# Side-chain substitutions in a minibinder against a bacterial protein kinase

The starting design is a 94-residue minibinder that lays its first helix across a β-sheet of the target, with further contacts from its second helix and loops. The target is a serine/threonine protein kinase from a Polyangiaceae bacterium, possibly just one domain of it. Every structure and effect described here is predicted, and none rests on a binding measurement.

Target sequence: MNRLAFLLLAPLAILTGCTHDPAIATPDDFAELDGGDHHAYRATNASGVVVGVRSEKNDPKGNLDFWSQALANKLEKGGYKKVGSDLVTTSAGVQGRRLKYEIDKSGRTSEYWITIFVTAKDVVVVEAGGDSAFFDEKTEKQVDQAIKSLELG

Starting binder sequence: DDDFDDDFDDDDDGSYFYYNLIISRGMSEIPKYLEKNLPKKLAKKLMKKVLKKLAKSPLKTPKDLKKKFKKIKKKIKKGVKSGKIKELEKYLDQ

A model of the two together, with the target as the first chain:
């Protein structure tokens, strides 16, 4: 019975088929969740603040301003109310646009942050959101640190 | 059921925002219930166990998320109302 030979073959096949997803450092008090079929990263804390990362193709090709405006328009049509905007530079030196929103849904006010990073091939977004009562200064710092830890694949 | 604000029957718009909202809503209602019905220290202990259980769960689709939160909420309600907190802890530790 030779189980080592099967193990060596299996890892080799897996390595040739993988693409590297964007990566984020999970903040303290957060637990990483199953990202599903298309999400690179998802985590939540005990108060229901969620951080998530996904990628889309940069198609039609656009820059940071184009995609930031397009996403802002979509969010505002969806009833999100803008409460802030800034530029964010990750520890890896990548610059993105962070848009901050609030939305009232089902009698609750939620905070929603979306930080957009654009490369030649991809649009990568880091989303964070939760009940306004739990999106406090400590949580905002944890989310900010997570956004700034982003490494593009 | 009326002990939790269960509105997972909202429209599924298929957006990334909706999926994260399901997680946020599911998580935020549980600590509200626990802190309302249990001493604060015990409620926090149970919340850490809920988070660990979710981290071990396969949660691929919005339907999977809704099912998992519904099951956890049901077990919490039963354990709290019956006073059988150690049985609830065993469930959460699985």
């Amino acid at each position: 019975m030779n189980r080592l030979a099967f193990l060596l073959l299996a890892p080799l096949a897996i390595l040739t088929g993988c693409t590297h997803d964007p990566a984020i450092a999970t903040p303290d008090d957060f637990a990483e969740l199953d990202g599903g079929d298309h999400h690179a990263y998802r985590a939540t804390n005990a108060s229901g603040v969620v951080v998530g990362v996904r990628s889309e193709k940069n198609d039609p090709k656009g820059n940071l301003d184009f995609w930031s405006q397009a996403l802002a328009n979509k969010l505002e049509k969806g009833g999100y109310k803008k409460v802030g905007s800034d530029l964010v530079t990750t520890s890896a030196g990548v610059q993105g646009r962070r848009l901050k929103y609030e939305i009232d849904k089902s009698g609750r006010t939620s905070e929603y942050w979306i930080t957009i990073f654009v490369t030649a091939k991809d649009v990568v977004v880091v989303e964070a959101g939760g009940d306004s009562a739990f999106f406090d200064e400590k949580t905002e710092k944890q989310v900010d640190q997570a956004i700034k830890s982003l490494e593009l694949g | 059921d009326d002990d939790f604000d269960d509105d997972f029957d909202d429209d599924d718009d298929g957006s990334y925002f909706y999926y994260n909202l399901i997680i946020s809503r599911g998580m935020s209602e549980i600590p509200k219930y626990l802190e309302k019905n249990l001493p604060k220290k015990l409620a926090k202990k149970l919340m850490k166990k809920v988070l660990k259980k979710l981290a071990k769960s396969p949660l691929k689709t919005p339907k999977d998320l809704k099912k998992k939160f519904k099951k956890i909420k049901k077990k919490i309600k039963k354990g709290v109302k019956s006073g059988k907190i150690k049985e609830l802890e065993k469930y959460l530790d699985q």

In the first helix, binder Phe17 sits among target Leu75, Tyr80, Tyr112 and Glu127, while binder Ile23 rests against target Leu33, Arg42, Thr44 and Val50. Farther along, binder Glu29 and Lys32 form salt bridges with target Arg108 and Asp131, respectively. Each design below is compared with the template, the best design up to that point.

## Histidine in place of Ser57

With histidine in place of binder Ser57, the design ranks lower. This loop serine only grazes target Asp34, yet the variant cannot be placed reliably on the target. So slight a contact does not explain the loss.

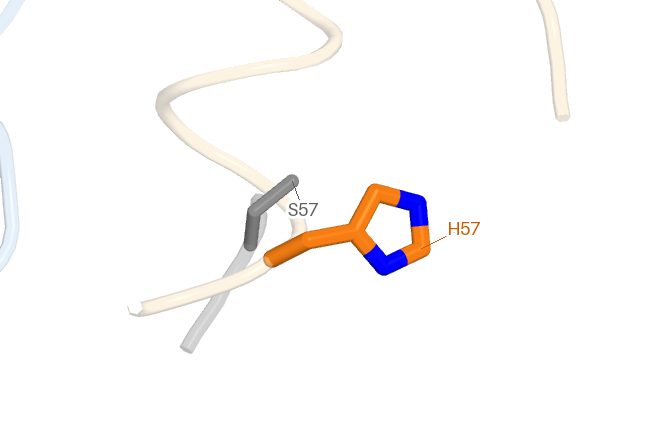
Histidine in place of Ser57, with the old side chain gray and the new one orange; target residues, blue in other close-ups, are too distant to be drawn. In every panel, a dashed line is a polar contact in that particular model; the text counts only contacts that most of the models share.

## Glycine in place of Arg25

Glycine in place of binder Arg25 is expected to hurt. The arginine lies against target Arg108 despite their like charges, and without it the binding mode becomes uncertain. Glycine removes any repulsion, but it also gives up the packing and may loosen the first helix.

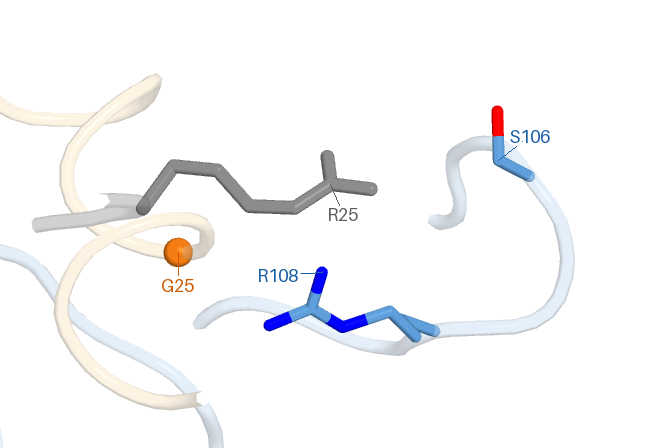
Glycine in place of Arg25, with target Ser106 and Arg108.

## Asparagine in place of Met27, serine in place of Lys60

Computed binding goes down with asparagine in place of binder Met27 and serine in place of Lys60. The methionine covers target Ala46 and Gly48, and the lysine leans on target Asp34. Both replacements are shorter, and no dependable pose emerges, but neither can be blamed individually.

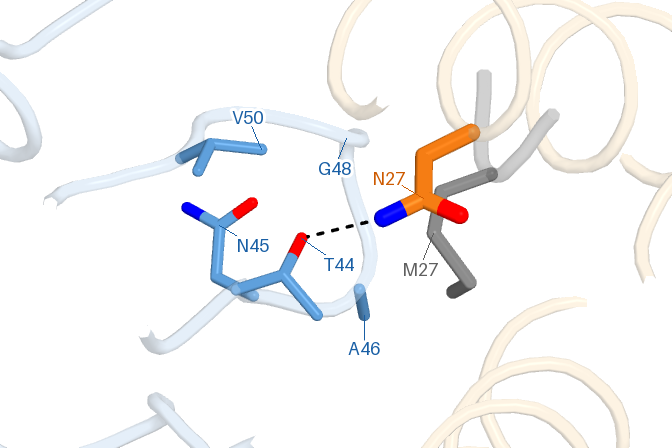
Asparagine in place of Met27, with target Thr44, Asn45, Ala46, Gly48 and Val50.

## Glutamate in place of Tyr16

Glutamate in place of binder Tyr16 leaves the ranking about the same. The tyrosine, in the loop before the first helix, touches target His39 and Arg54. Glutamate keeps the Arg54 contact and trades His39 for a salt bridge with target Lys74, apparently an even exchange. The template retains tyrosine.

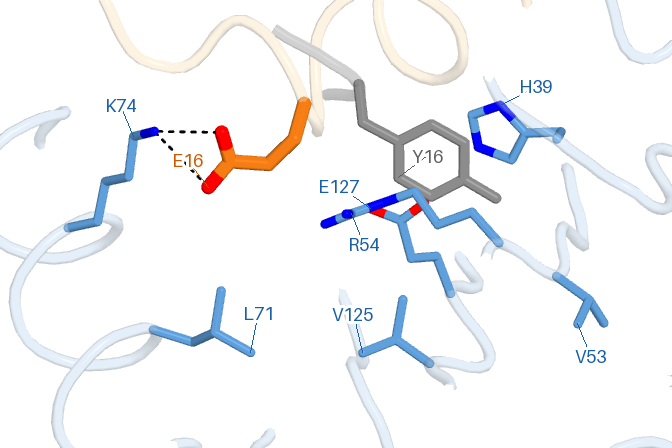
Glutamate in place of Tyr16, with target residues including His39, Arg54 and Lys74.

## Isoleucine in place of Arg25, glutamate in place of Leu51

A design with isoleucine in place of binder Arg25 and glutamate in place of Leu51 is predicted to bind worse. Its position on the target is unresolved. The arginine's contact with target Arg108 is at stake, as is the leucine's fit against target Ala31, Thr44 and Asn45. A charge may be unwelcome in that uncharged patch, though either substitution could be responsible.

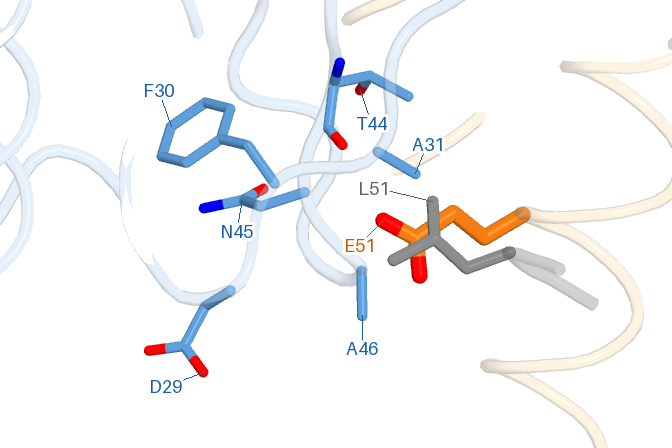
Glutamate in place of Leu51, with target residues including Ala31, Thr44 and Asn45.

## Alanine in place of Ile23, glutamate in place of Arg25

Alanine in place of binder Ile23, together with glutamate in place of Arg25, gives a predicted loss. Glutamate might seem a natural partner for target Arg108, but the pair yields no trustworthy pose. Alanine is probably too small to fill the isoleucine's space among target Leu33, Arg42, Thr44 and Val50, and this could mask any effect of the charge reversal.

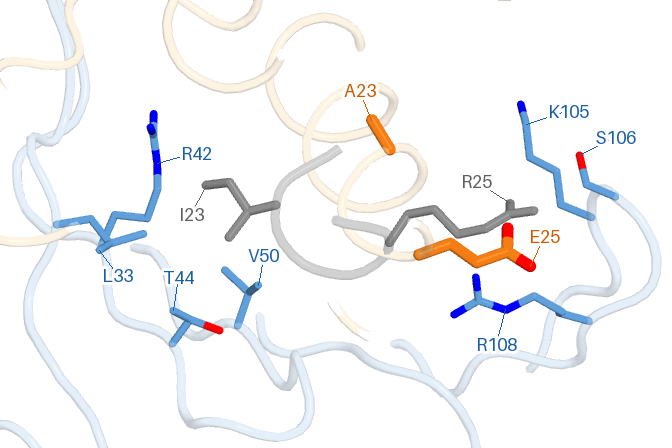
Alanine in place of Ile23 and glutamate in place of Arg25, laid onto the earlier design's pose, with target residues including Leu33, Val50 and Arg108.

## Alanine in place of Leu54

The design with alanine in place of binder Leu54 ranks lower. This second-helix leucine only brushes target Leu33, yet shortening it leaves the docking in doubt. It may support the binder's own fold, since its interface contact explains little.

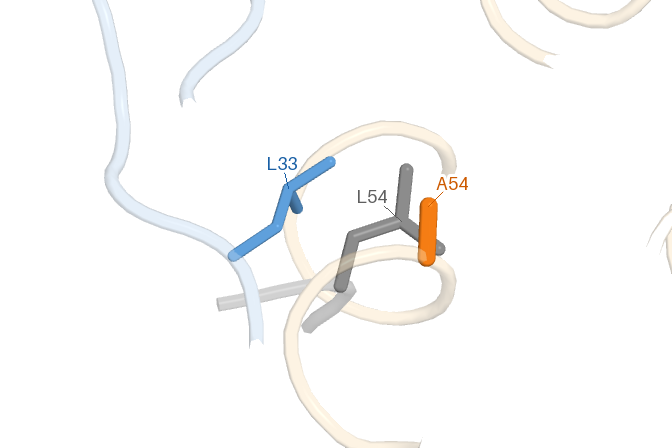
Alanine in place of Leu54, with target Leu33.

## Methionine in place of Phe17

Methionine in place of binder Phe17 makes little difference to predicted binding. It still reaches target Leu75 and Tyr112, though it lacks the ring's contacts with Tyr80 and Glu127. A flexible hydrophobic chain seems to serve here about as well as an aromatic one. Phenylalanine stays.

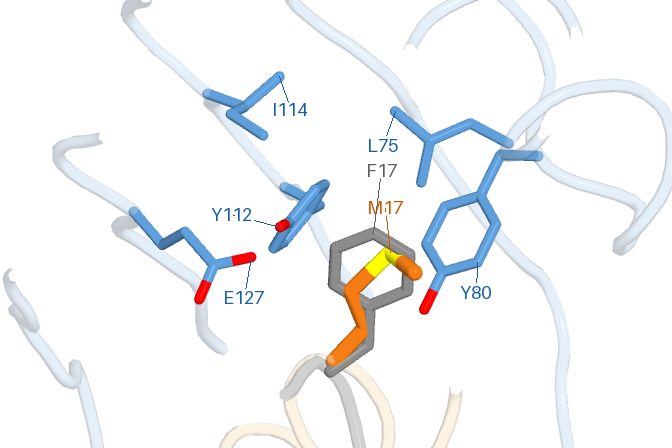
Methionine in place of Phe17, with target Leu75, Tyr80, Tyr112, Ile114 and Glu127.

## Lysine in place of Pro31

Lysine in place of binder Pro31 brings a large predicted gain. The proline scarcely reaches target Ala46, whereas lysine hydrogen-bonds to target Ser47 and lies against both Ser47 and Phe134. Its long hydrocarbon stem and polar tip suit this mixed surface, and removing proline may also steady the first helix. Although binder Asp7 loses its hydrogen bond to target Ser106, this design becomes the template.

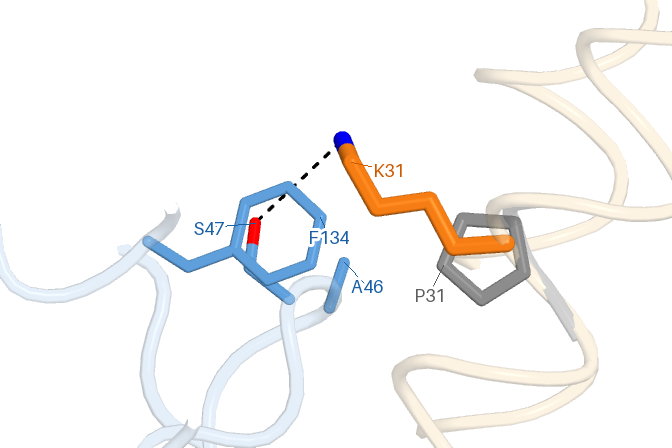
Lysine in place of Pro31, with target Ala46, Ser47 and Phe134.

## Glutamate in place of Tyr19

Computed binding goes up with glutamate in place of binder Tyr19. In the template, the tyrosine rests against target His38 and Arg42. Glutamate hydrogen-bonds to His38, touches His39 and forms a salt bridge with Arg42, so a carboxylate appears to complement this basic patch better. Nearby, binder Phe17 gains contact with target Leu75, and binder Asn20 gains a hydrogen bond to target Glu127. Glu19 joins Lys31 in the template.

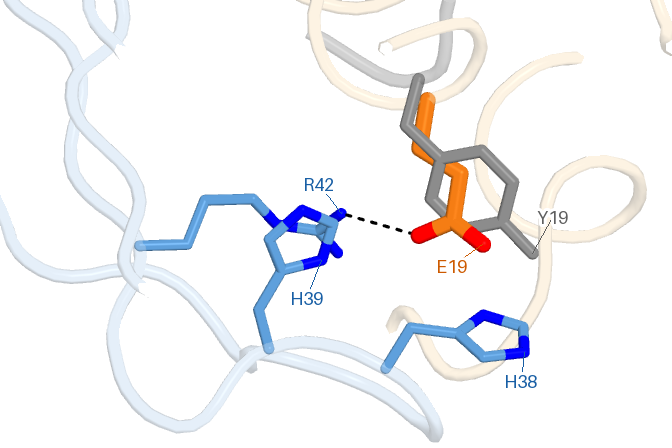
Glutamate in place of Tyr19, with target His38, His39 and Arg42.

## Isoleucine in place of Leu51

Isoleucine in place of binder Leu51 is predicted to bind worse. Leucine meets target Ala31, Thr44 and Asn45, while its isomer shifts to Asn45 and Ala46. Binder Phe17 also parts from target Leu75, and binder Ile23 from target Thr44. Branching nearer the backbone probably alters how the helices seat, which suggests that shape matters here as well as hydrophobicity.

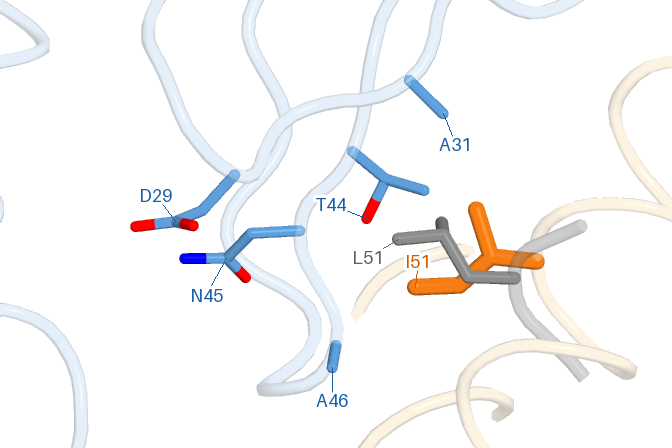
Isoleucine in place of Leu51, with target Asp29, Ala31, Thr44, Asn45 and Ala46.

## Glutamine in place of Pro58

With glutamine in place of binder Pro58, computed binding is essentially unchanged. Both residues merely skim target Asp34 from a loop, so the interface gains nothing evident. The template keeps proline.

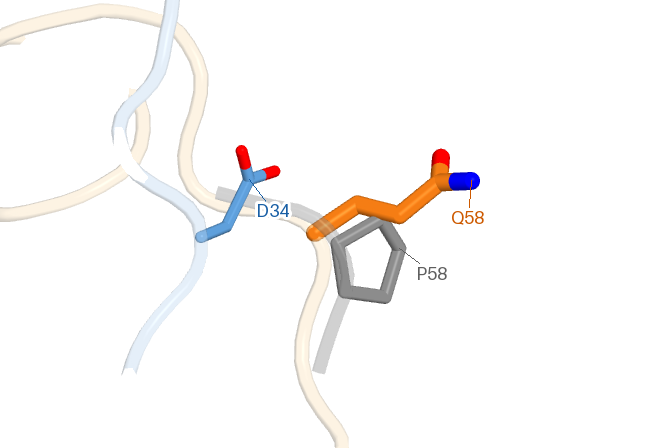
Glutamine in place of Pro58, with target Asp34.

## Isoleucine in place of Glu19

Isoleucine in place of binder Glu19 is expected to hurt. The hydrogen bond to target His38, the contact with His39 and the salt bridge to Arg42 give way to a faint touch on Arg42. Binder Asn20 also loses its hydrogen bond to target Glu127. Like the comparison with tyrosine, this points to the value of an acidic group at position 19.

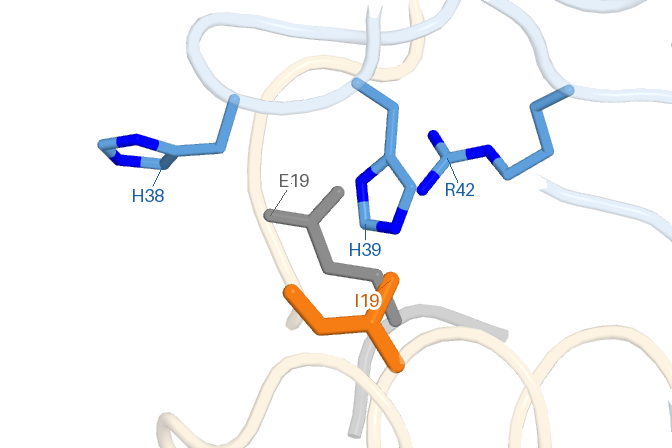
Isoleucine in place of Glu19, with target His38, His39 and Arg42.

## Valine in place of Ile23

Valine in place of binder Ile23 ranks about level with the template. The shorter side chain holds on to target Leu33, Thr44 and Val50 but no longer reaches Arg42. That arginine gains a hydrogen bond from binder Asn20 and loses one with the backbone of binder Leu59. The site seems to tolerate a modest trim, and isoleucine is retained.

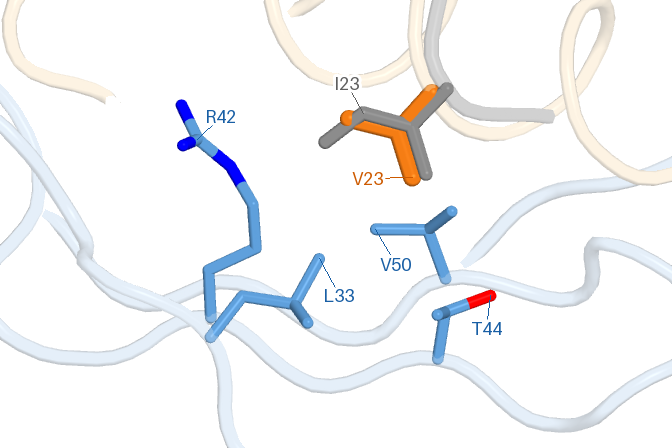
Valine in place of Ile23, with target Leu33, Arg42, Thr44 and Val50.

## Glutamine in place of Ser28

Glutamine in place of binder Ser28 produces no clear predicted gain or loss. It keeps the serine's contact with target Phe134 and extends to Asp131. Meanwhile, binder Arg25 and Lys32 draw away from target Arg108, giving up some packing but easing a like-charge encounter. These effects may cancel, and serine remains.

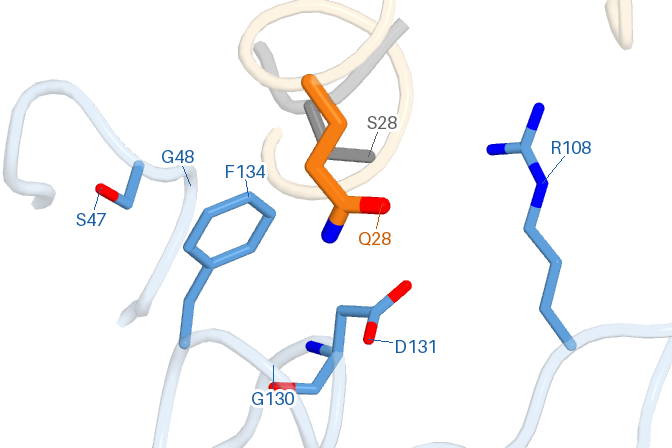
Glutamine in place of Ser28, with target residues including Arg108, Asp131 and Phe134.

## Methionine in place of Phe17, asparagine in place of Met27

Combining methionine in place of binder Phe17 with asparagine in place of Met27 leaves predicted binding much as it is. Met17 touches target Tyr80 and Tyr112, losing the ring's contacts with Leu75, Ile114 and Glu127. Asn27 exchanges packing against target Ala46 and Gly48 for hydrogen bonds to Thr44 and the Asn45 backbone.

Elsewhere, binder Leu51 picks up target Ala46, but binder Lys31 loosens from target Ser47 and Phe134, and binder Asn20 loses its bond to target Glu127. Asparagine at position 27 thus appears tolerable in this setting, unlike in its earlier pairing with Ser60 on a different template. Neither substitution is carried forward.

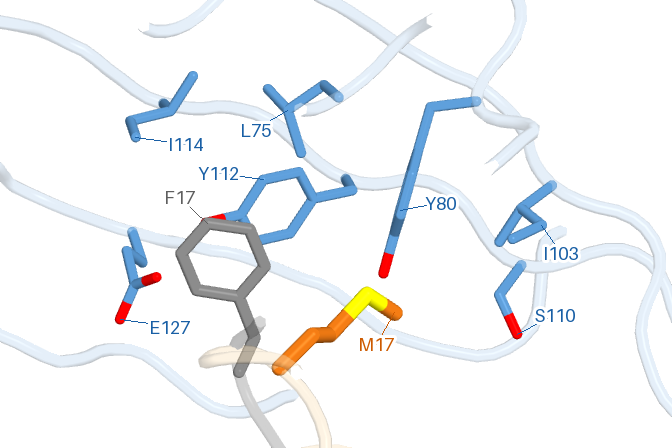
Methionine in place of Phe17, with target residues including Leu75, Tyr80 and Tyr112.

## Glutamate in place of Asp5

Glutamate in place of binder Asp5 has no appreciable effect on the ranking. The aspartate has no lasting partner on the target, while the longer glutamate forms a salt bridge with target Arg108. An ion pair made from a presumably mobile, exposed loop may be worth little. Aspartate stays.

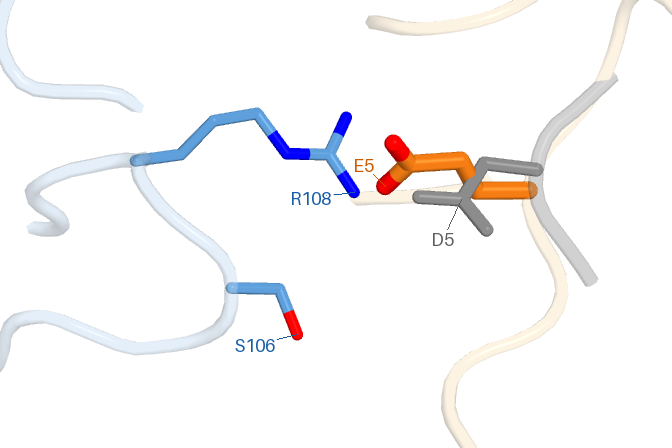
Glutamate in place of Asp5, with target Ser106 and Arg108.

## Methionine in place of Asn20, arginine in place of Lys32

With methionine in place of binder Asn20 and arginine in place of Lys32, the design ranks higher. Asparagine touches target Val50 and hydrogen-bonds to Glu127. Methionine gives up that bond but spreads across target His39, Arg42, Val50 and Val51. Arg32 repeats the lysine's interactions, pairing with target Asp131 and lying against Phe134, still near the positive Arg108.

Binder Phe8 and Ser24 gain contacts with target Lys105 and Val50, respectively, while binder Lys60 loses its packing and salt bridge with target Asp34. The methionine's broader packing is a plausible cause of the gain, but neither substitution is tested alone. Both enter the template.

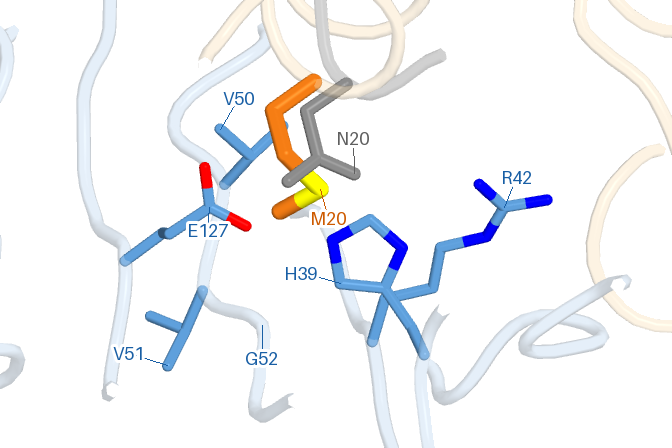
Methionine in place of Asn20, with target residues including His39, Arg42, Val50, Val51 and Glu127.

## The resulting design

The best design carries Glu19, Met20, Lys31 and Arg32. It ranks far higher than the starting design, and its interface is predicted with confidence.

Final binder sequence: DDDFDDDFDDDDDGSYFYEMLIISRGMSEIKRYLEKNLPKKLAKKLMKKVLKKLAKSPLKTPKDLKKKFKKIKKKIKKGVKSGKIKELEKYLDQ

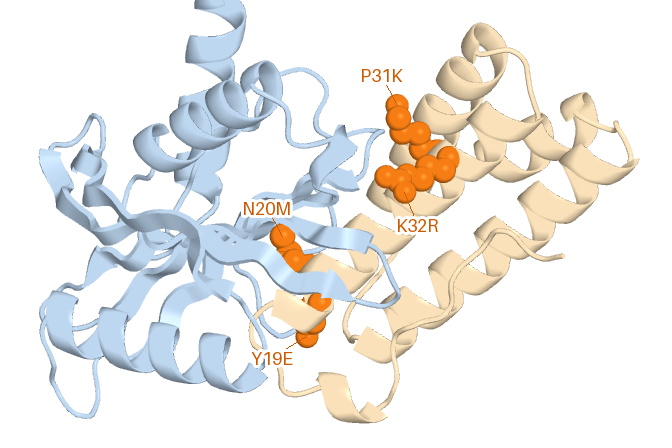
The whole final complex, with the target pale blue, the binder pale orange and the side chains that differ from the start as orange spheres.

## What this target wants from a binder

The predictions favor a helix that presents hydrophobic side chains to the target's sheet. Binder position 17 takes phenylalanine or methionine near target Tyr112, and position 23 takes isoleucine or valine against target Leu33, Thr44 and Val50. Methionine at position 20 extends this surface, though its benefit is seen only together with Arg32. From the second helix, leucine at position 51 is preferred beside target Ala31, Thr44 and Asn45.

Around this center, the predictions favor well-placed charged side chains. Lysine at binder position 31, against target Ser47 and Phe134, gives the largest single gain. Position 19 does best with glutamate facing target His38 and Arg42, and a basic residue at position 32 pairs with target Asp131. The extra salt bridges offered by loop positions 5 and 16 bring no net predicted benefit.

The choices to avoid, by these predictions, are proline at binder position 31, isoleucine at 19 or 51, glycine at 25, alanine at 54 and histidine at 57. Arg25 is worth keeping despite its like-charged neighbor, target Arg108. Every design that replaces it ranks lower, although only the glycine design tests that position alone.